The most distinctive residue of this site is a glycine within a helix. Having no side chain, it leaves the backbone unusually exposed, among hydrophobic residues and the long side chains of lysine and glutamine. The target is a CsbD-like domain-containing protein from Acidobacteriota, possibly just one domain of it, and the binder is a nanobody. Structures and outcomes alike come from computational prediction, so real binding may differ.

Target sequence: MHHDEIKGKVEQGQGKLKQVIGRATADQRLRDEGVADEVAGEAREDVGRAKRKIGEAIEDVGERIKR

Starting nanobody: QVQLQESGGGLVQAGGSLRLSCAASGRPFIYISMGWFRQAPGTEREFVAAISVGDDKPYYADSVKGRFTISIDKAKNTVYLQMNSLKPEDTAVYYCAAQVLSEDLGLLDYWGQGTQVTVSS

Numbering is sequential along each chain, rather than following an antibody scheme. The glycine is target G13. The starting binder approaches it with I32 in CDR1 and with Q99 and L107 in CDR3. On one side, binder F29 and L101 meet target I6 and K9. On the other, binder S33, F37, F47 and Y59 cover target L17, V20, I21, A24, T25 and L30. Every substitution is made in the binder, on the running best.

## Trial 1: positions 32, 52, 59 and 101

I32->E, S52->G, Y59->R and L101->K together are expected to hurt badly. Beforehand, I32 rests on target G13, Y59 on I21 and L30, and L101 on K9, while S52 grazes Q14. The variant cannot be placed reliably. Putting charges where nonpolar surfaces meet is a plausible cause, but no single substitution can be blamed. The starting design remains the running best.

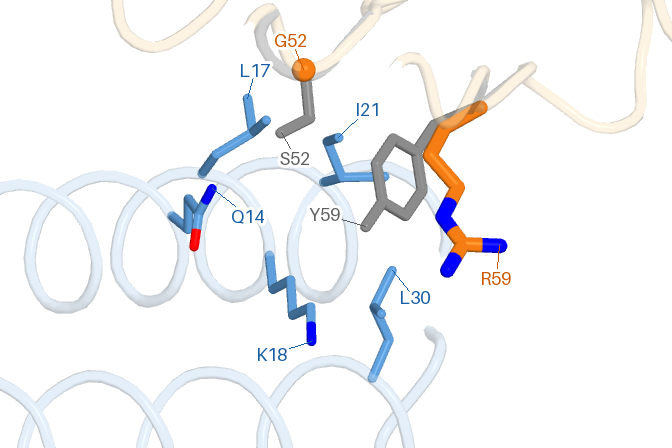
Y59->R and S52->G are overlaid on the earlier pose near target Q14, L17, I21 and L30, with old side chains gray, new ones orange and target residues blue. Throughout, dashed lines are the polar contacts of just the one model drawn; the text follows the consensus of the predictions, so the two can differ.

## Trial 2: positions 50, 52, 59 and 101

Combining A50->L, S52->K, Y59->N and L101->V is also expected to hurt greatly. A50, in CDR2, lies just within reach of target L17 and I21, so leucine may crowd them, while asparagine offers I21 and L30 much less surface than tyrosine. With no dependable structure for the variant, these remain guesses. None is kept.

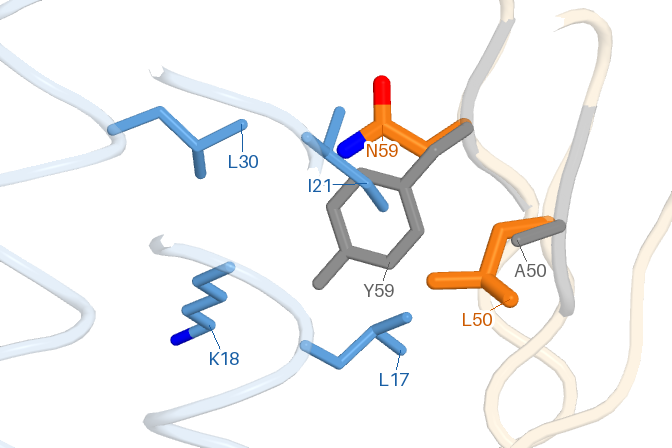
Y59->N and A50->L are overlaid on the earlier pose beside target L17, K18, I21 and L30.

## Trial 3: position 99

Q99->T alone is expected to hurt. The glutamine lies against target G13 and hydrogen-bonds to its backbone, whereas the threonine variant has no clear binding position. Threonine can form hydrogen bonds too, but it is short and branched, and probably cannot reach as far. Q99 stays.

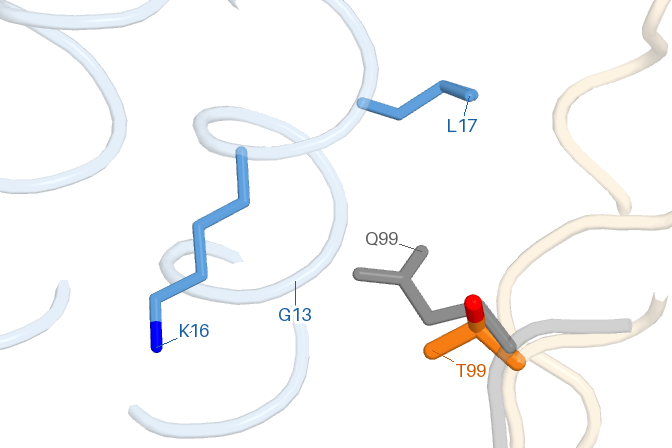
Q99->T is shown with target G13, K16 and L17.

## Trial 4: positions 52 and 105

The pair S52->E and L105->F is expected to help. In CDR2, the serine only brushes target Q14, and the glutamate extends this light contact to L17 and K18. Attraction to the positive lysine is conceivable, though no salt bridge is seen. Position 105, in CDR3, makes no consistent contact with either side chain, so the contacts explain little of the gain. Both substitutions enter the running best.

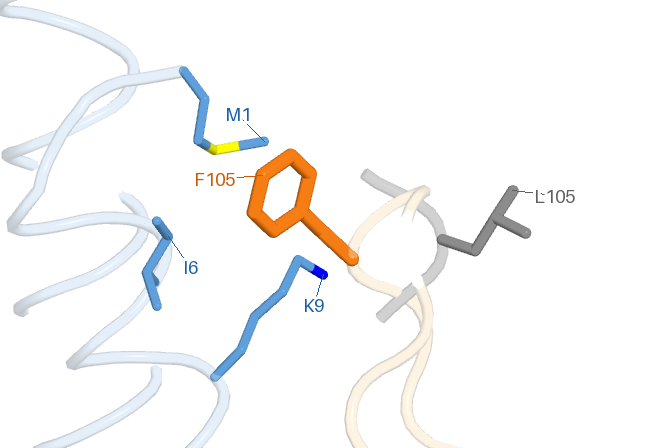
L105->F is shown near target M1, I6 and K9, with the old binder overlaid on the new pose.

## Trial 5: positions 50, 52, 59 and 105

A50->R, E52->G, Y59->F and F105->G are expected to hurt severely as a group. Arginine brings bulk and charge next to target L17 and I21, and the glycines strip away both newly acquired side chains. The complex is no longer predicted with confidence. Phenylalanine retains the ring that meets I21 and L30, but cannot be judged in this company. The set is dropped.

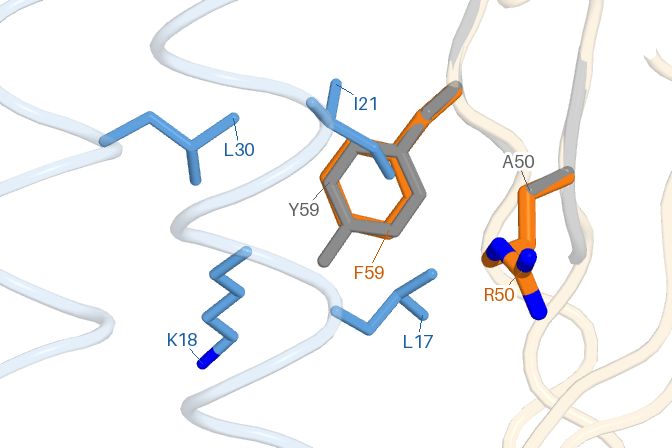
Y59->F and A50->R appear on the earlier pose with target L17, K18, I21 and L30.

## Trial 6: positions 30, 50, 59 and 105

With I30->V, A50->Q, Y59->L and F105->W, the change is expected to hurt a great deal. I30, in CDR1, lightly contacts target I6 and V10, and valine has less reach. Once more, position 50 grows beside L17 and I21 while Y59 is lost, and no reliable arrangement emerges. These shared features are suspects, but the trial cannot separate them from the rest. Nothing carries forward.

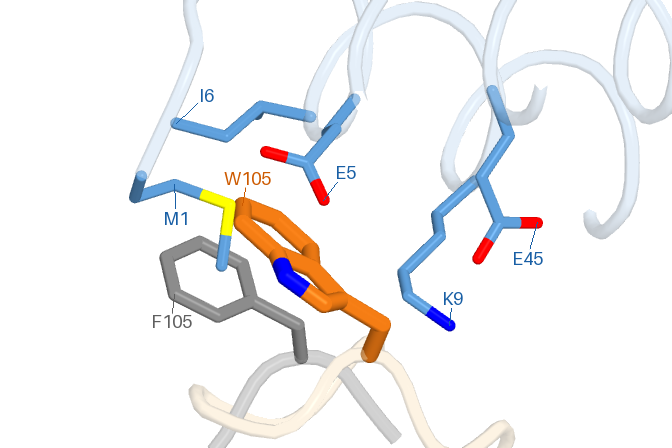
F105->W is overlaid on the earlier pose near target M1, E5, I6, K9 and E45.

## Trial 7: positions 99 and 105

Q99->N with F105->Y is expected to hurt substantially. Asparagine has the same amide as glutamine on a chain one carbon shorter. It only skims target G13, and the backbone hydrogen bond disappears. Position 105 has no stable contact before or after. The tyrosine may contribute, but this result and the threonine in trial 3 both suggest that reach matters at position 99. Both substitutions are discarded.

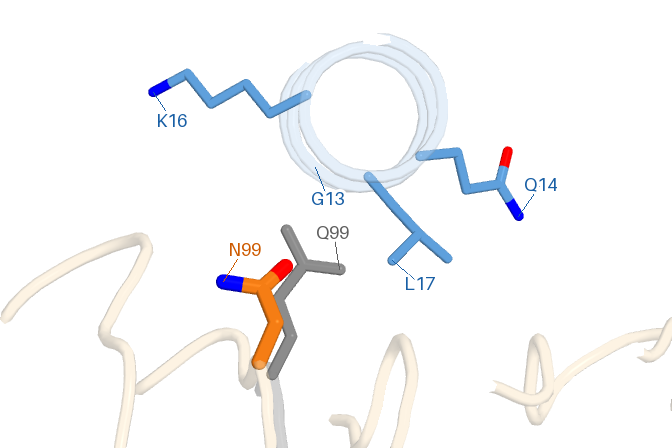
Q99->N is shown facing target G13, Q14, K16 and L17.

## Trial 8: position 59

On its own, Y59->R is expected to hurt heavily. The tyrosine in CDR2 covers target I21 and L30, and with arginine the binder has no well-defined placement. A broad, rigid ring likely suits this hydrophobic patch better than a flexible chain with a charged tip that prefers water. This substitution could by itself account for trial 1. Y59 is retained.

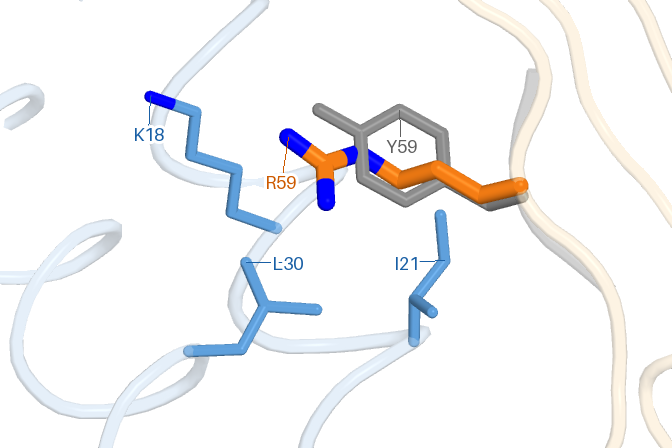
Y59->R is shown beside target K18, I21 and L30.

## Trial 9: positions 59 and 107

Together, Y59->K and L107->I are expected to hurt sharply. Y59 had covered target I21 and L30, and L107 had lain along Q12, G13 and K16, but the variant's contacts cannot be read with confidence. Lysine resembles the arginine just tested, which makes it the likelier cause, although the isoleucine is not tested separately here. The running best is unchanged.

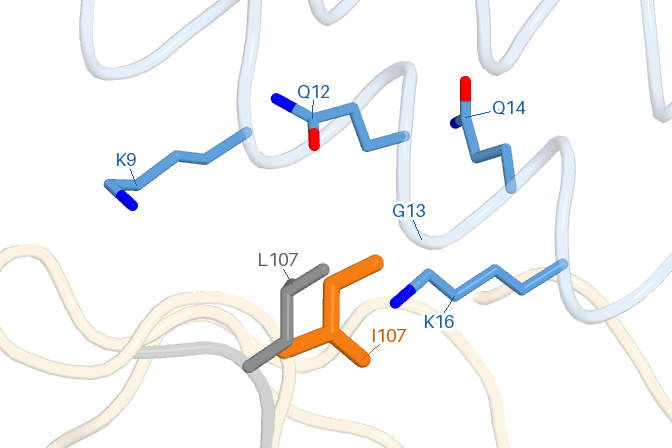
L107->I is overlaid on the earlier pose alongside target K9, Q12, G13 and K16.

## Trial 10: positions 32, 33, 52 and 107

The set I32->Y, S33->R, E52->Q and L107->I is expected to hurt considerably. I32 and S33 sit against target G13 and L17, so larger replacements could hold CDR1 away from the helix. Glutamine also removes the negative charge near target K18. No trustworthy complex is available to test either idea, and the set is left behind.

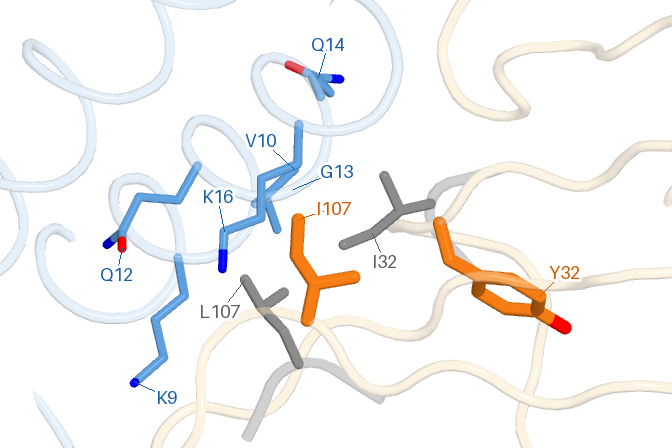
L107->I and I32->Y are placed on the earlier pose near target V10, Q12, G13, Q14 and K16.

## Trial 11: position 32

The single substitution I32->K is expected to hurt badly. Isoleucine presses against target G13, while lysine leaves the binder's position uncertain. Glycine has no side chain with which to balance a charge, so a compact nonpolar neighbor probably suits it better. That reading also fits the earlier variants carrying glutamate or tyrosine here. I32 stays.

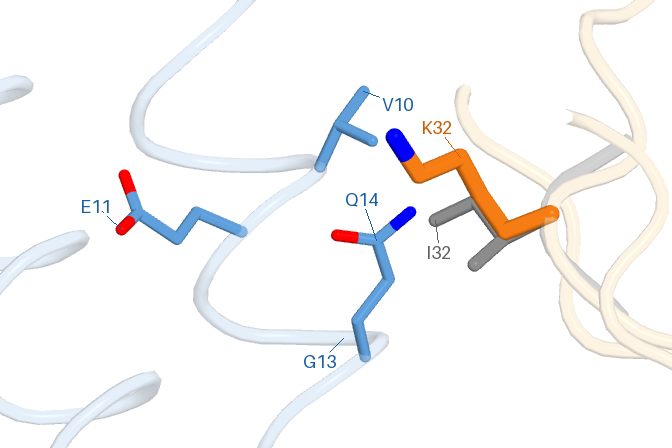
I32->K is overlaid on the earlier pose beside target V10, E11, G13 and Q14.

## Trial 12: positions 32, 52, 59 and 107

I32->F, E52->L, Y59->N and L107->F are jointly expected to hurt greatly. Both aliphatic side chains that touch target G13 become rings, while the ring over I21 and L30 is removed and the residue near K18 loses its charge. The variant has no convincing fit. Crowding around the glycine is one possible reason among several, and all four substitutions are dropped.

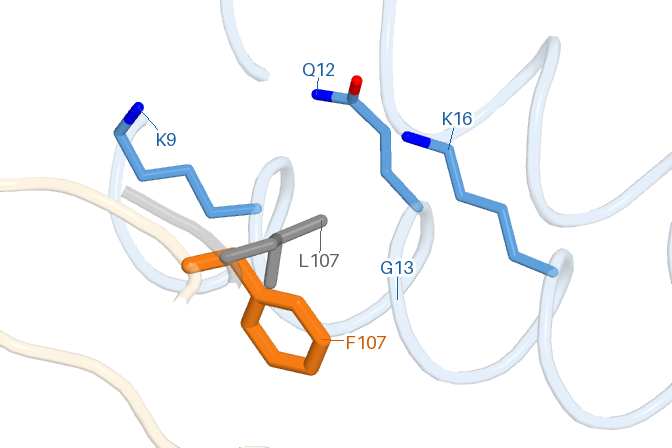
L107->F is shown with target K9, Q12, G13 and K16.

## Trial 13: positions 52, 54, 102 and 105

Making E52->R, G54->Y, S102->G and F105->L at once is expected to hurt severely. Of the original residues, only E52 has even a light hold on the target, at Q14, L17 and K18. Arginine might repel K18, and exchanging glycines might reshape the loops, but the new structure is too uncertain to tell. The running best stands.

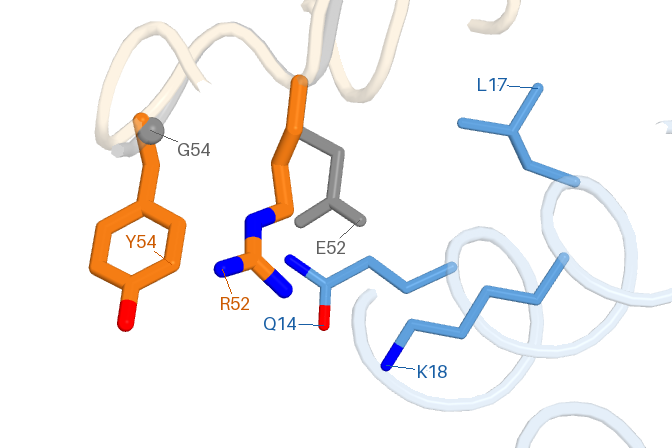
E52->R and G54->Y are overlaid on the earlier pose near target Q14, L17 and K18.

## Trial 14: position 107

By itself, L107->I is expected to help. Leucine contacts target Q12, G13 and K16, whereas isoleucine holds only Q12. Elsewhere, binder I30 now settles against target V10. Moving the side chain's branch point may let the binder seat slightly differently, so a local loss of contact need not be a loss overall. The result also points to the accompanying substitutions as the trouble in trials 9 and 10. I107 joins the running best.

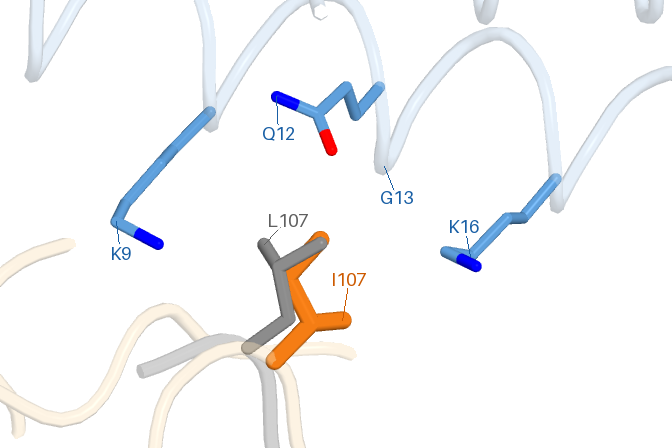
L107->I is shown next to target K9, Q12, G13 and K16.

## Trial 15: positions 54, 55, 101 and 106

The combination G54->L, D55->S, L101->I and G106->S is expected to help. In CDR2, L54 reaches target V10, where glycine made no lasting contact. In CDR3, I101 keeps the contact with K9 and adds V10. Positions 55 and 106 remain without regular contacts. Binder F105, though unchanged, now lies against target M1, E5 and I6.

Better burial of the nonpolar surface around I6 and V10 is a reasonable explanation, but the credit belongs to the group. All four substitutions are carried forward.

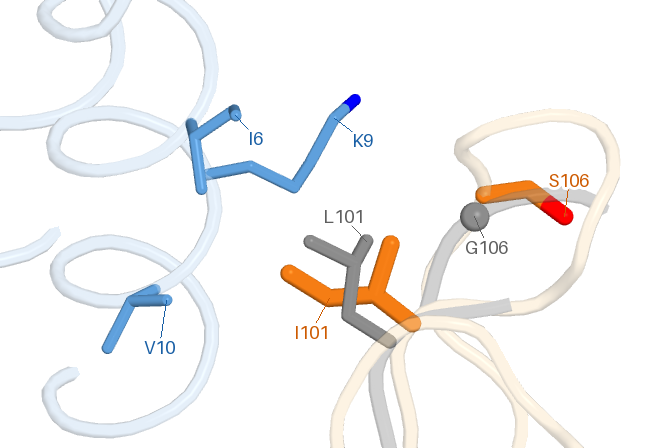
L101->I and G106->S are shown with target I6, K9 and V10.

## Trial 16: position 105

Reverting with F105->L is expected to hurt. In the running best, the ring spans target M1, E5, I6 and K9, and the residue's backbone hydrogen-bonds to K9. Leucine preserves that bond and the M1 contact but loses the remaining packing. The breadth of phenylalanine therefore seems to matter, now that this position is part of the interface. F105 is kept.

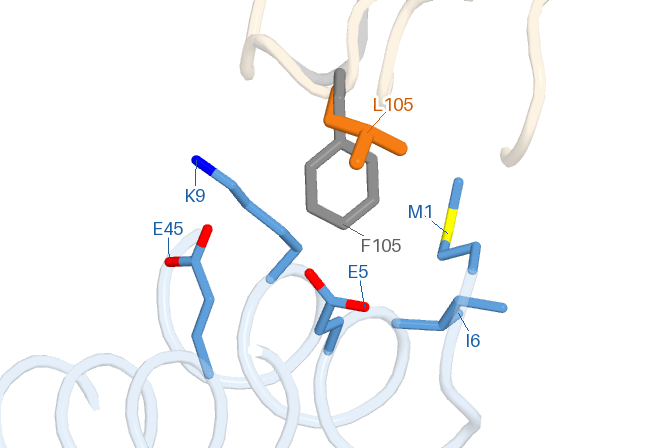
F105->L is shown among target M1, E5, I6, K9 and E45.

## Trial 17: positions 29, 99, 102 and 107

F29->V, Q99->L, S102->D and I107->L are expected to hurt heavily in combination. V29 loses the contact with target I6. L99 still touches G13 but has no amide to bond to its backbone. I107, which by now lies along K9, Q12 and K16, gives way to a leucine on G13 and K16, while position 102 stays out of steady contact.

Binder E52 and L54 also lose their packing against target Q14 and V10, respectively, which suggests a wider loosening. The set is not adopted.

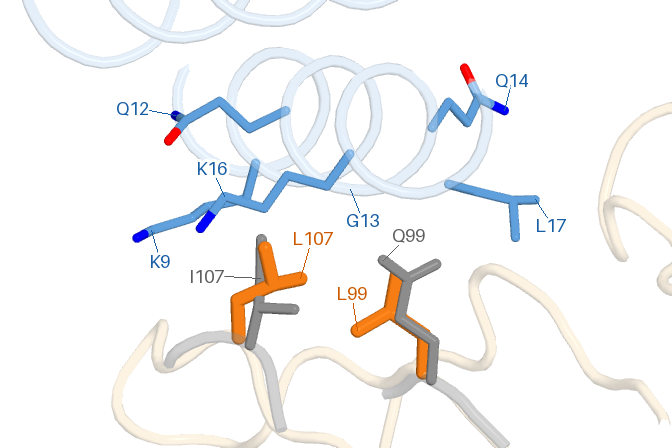
I107->L and Q99->L are shown with target K9, Q12, G13, K16 and L17.

## Trial 18: positions 99 and 101

Pairing Q99->V with I101->E is expected to hurt a great deal. Valine cannot reproduce glutamine's hydrogen bond to target G13, and glutamate puts a charge where isoleucine covers K9 and V10. Any attraction to the lysine appears insufficient, since the binder can no longer be positioned reliably. Either substitution could be responsible, and neither is kept.

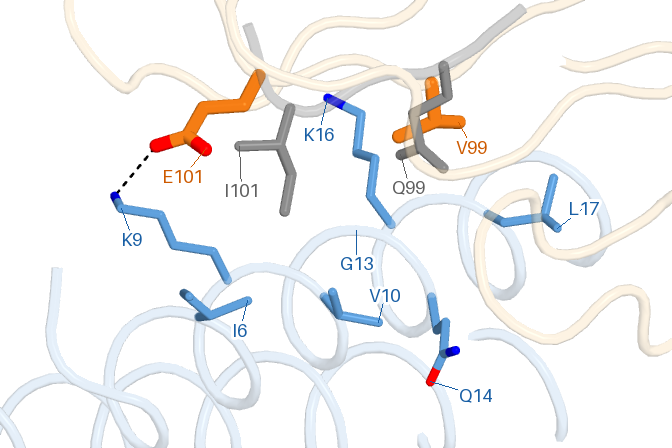
Q99->V and I101->E are shown near target K9, V10, G13 and L17.

## Trial 19: positions 52 and 105

E52->W and F105->V together are expected to hurt badly. Tryptophan is far bulkier than the glutamate resting on target Q14, and valine is smaller even than the leucine that covered less of the M1 to K9 stretch. Both are plausible causes, but no clear complex is predicted. The running best is unchanged.

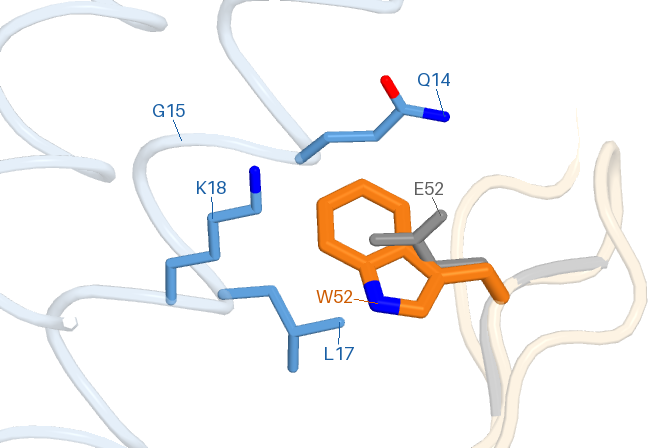
E52->W is overlaid on the earlier pose beside target Q14, G15, L17 and K18.

## The resulting design

The overall best is the design from trial 15, carrying S52->E, G54->L, D55->S, L101->I, L105->F, G106->S and L107->I. It is predicted to be far better than the start, with moderate confidence in the interface.

Final nanobody: QVQLQESGGGLVQAGGSLRLSCAASGRPFIYISMGWFRQAPGTEREFVAAIEVLSDKPYYADSVKGRFTISIDKAKNTVYLQMNSLKPEDTAVYYCAAQVISEDFSILDYWGQGTQVTVSS

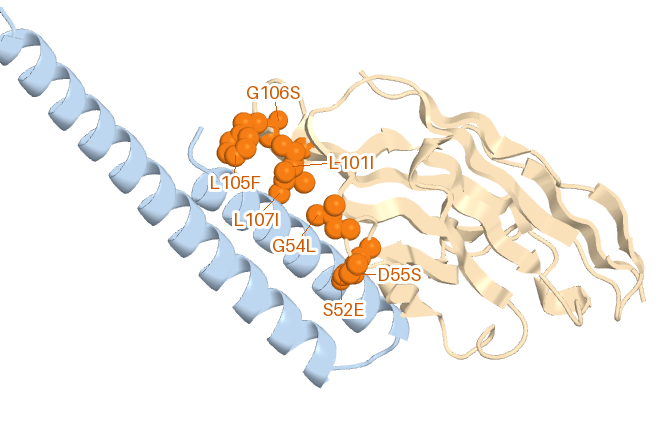
The whole final complex is shown with the target pale blue, the binder pale orange and the side chains that differ from the start as orange spheres.

## What this target wants

At target G13, the predictions favor a long, neutral hydrogen-bonding side chain and a compact hydrophobic neighbor, supplied by binder Q99 and I32. Over target I21 and L30 they favor the ring of binder Y59, with framework F47 alongside on I21 and A24. Single substitutions support keeping Q99, I32 and Y59.

Toward the target's N-terminus, they favor nonpolar coverage: binder F29 on I6, binder I30, L54 and I101 around V10, and binder F105 across M1, E5, I6 and K9. Phenylalanine is preferred to leucine at 105, and isoleucine to leucine at 107, beside target Q12. Binder E52 fits against target Q14, though its benefit is never isolated, nor is that of L54 or I101.

The predictions argue most directly against positive charge at binder positions 32 and 59, and against shortening Q99 or removing its amide. More tentatively, because the evidence comes from combined substitutions, they discourage enlarging positions 33 and 50, placing rings at 32 or 107, and putting a charge at 101.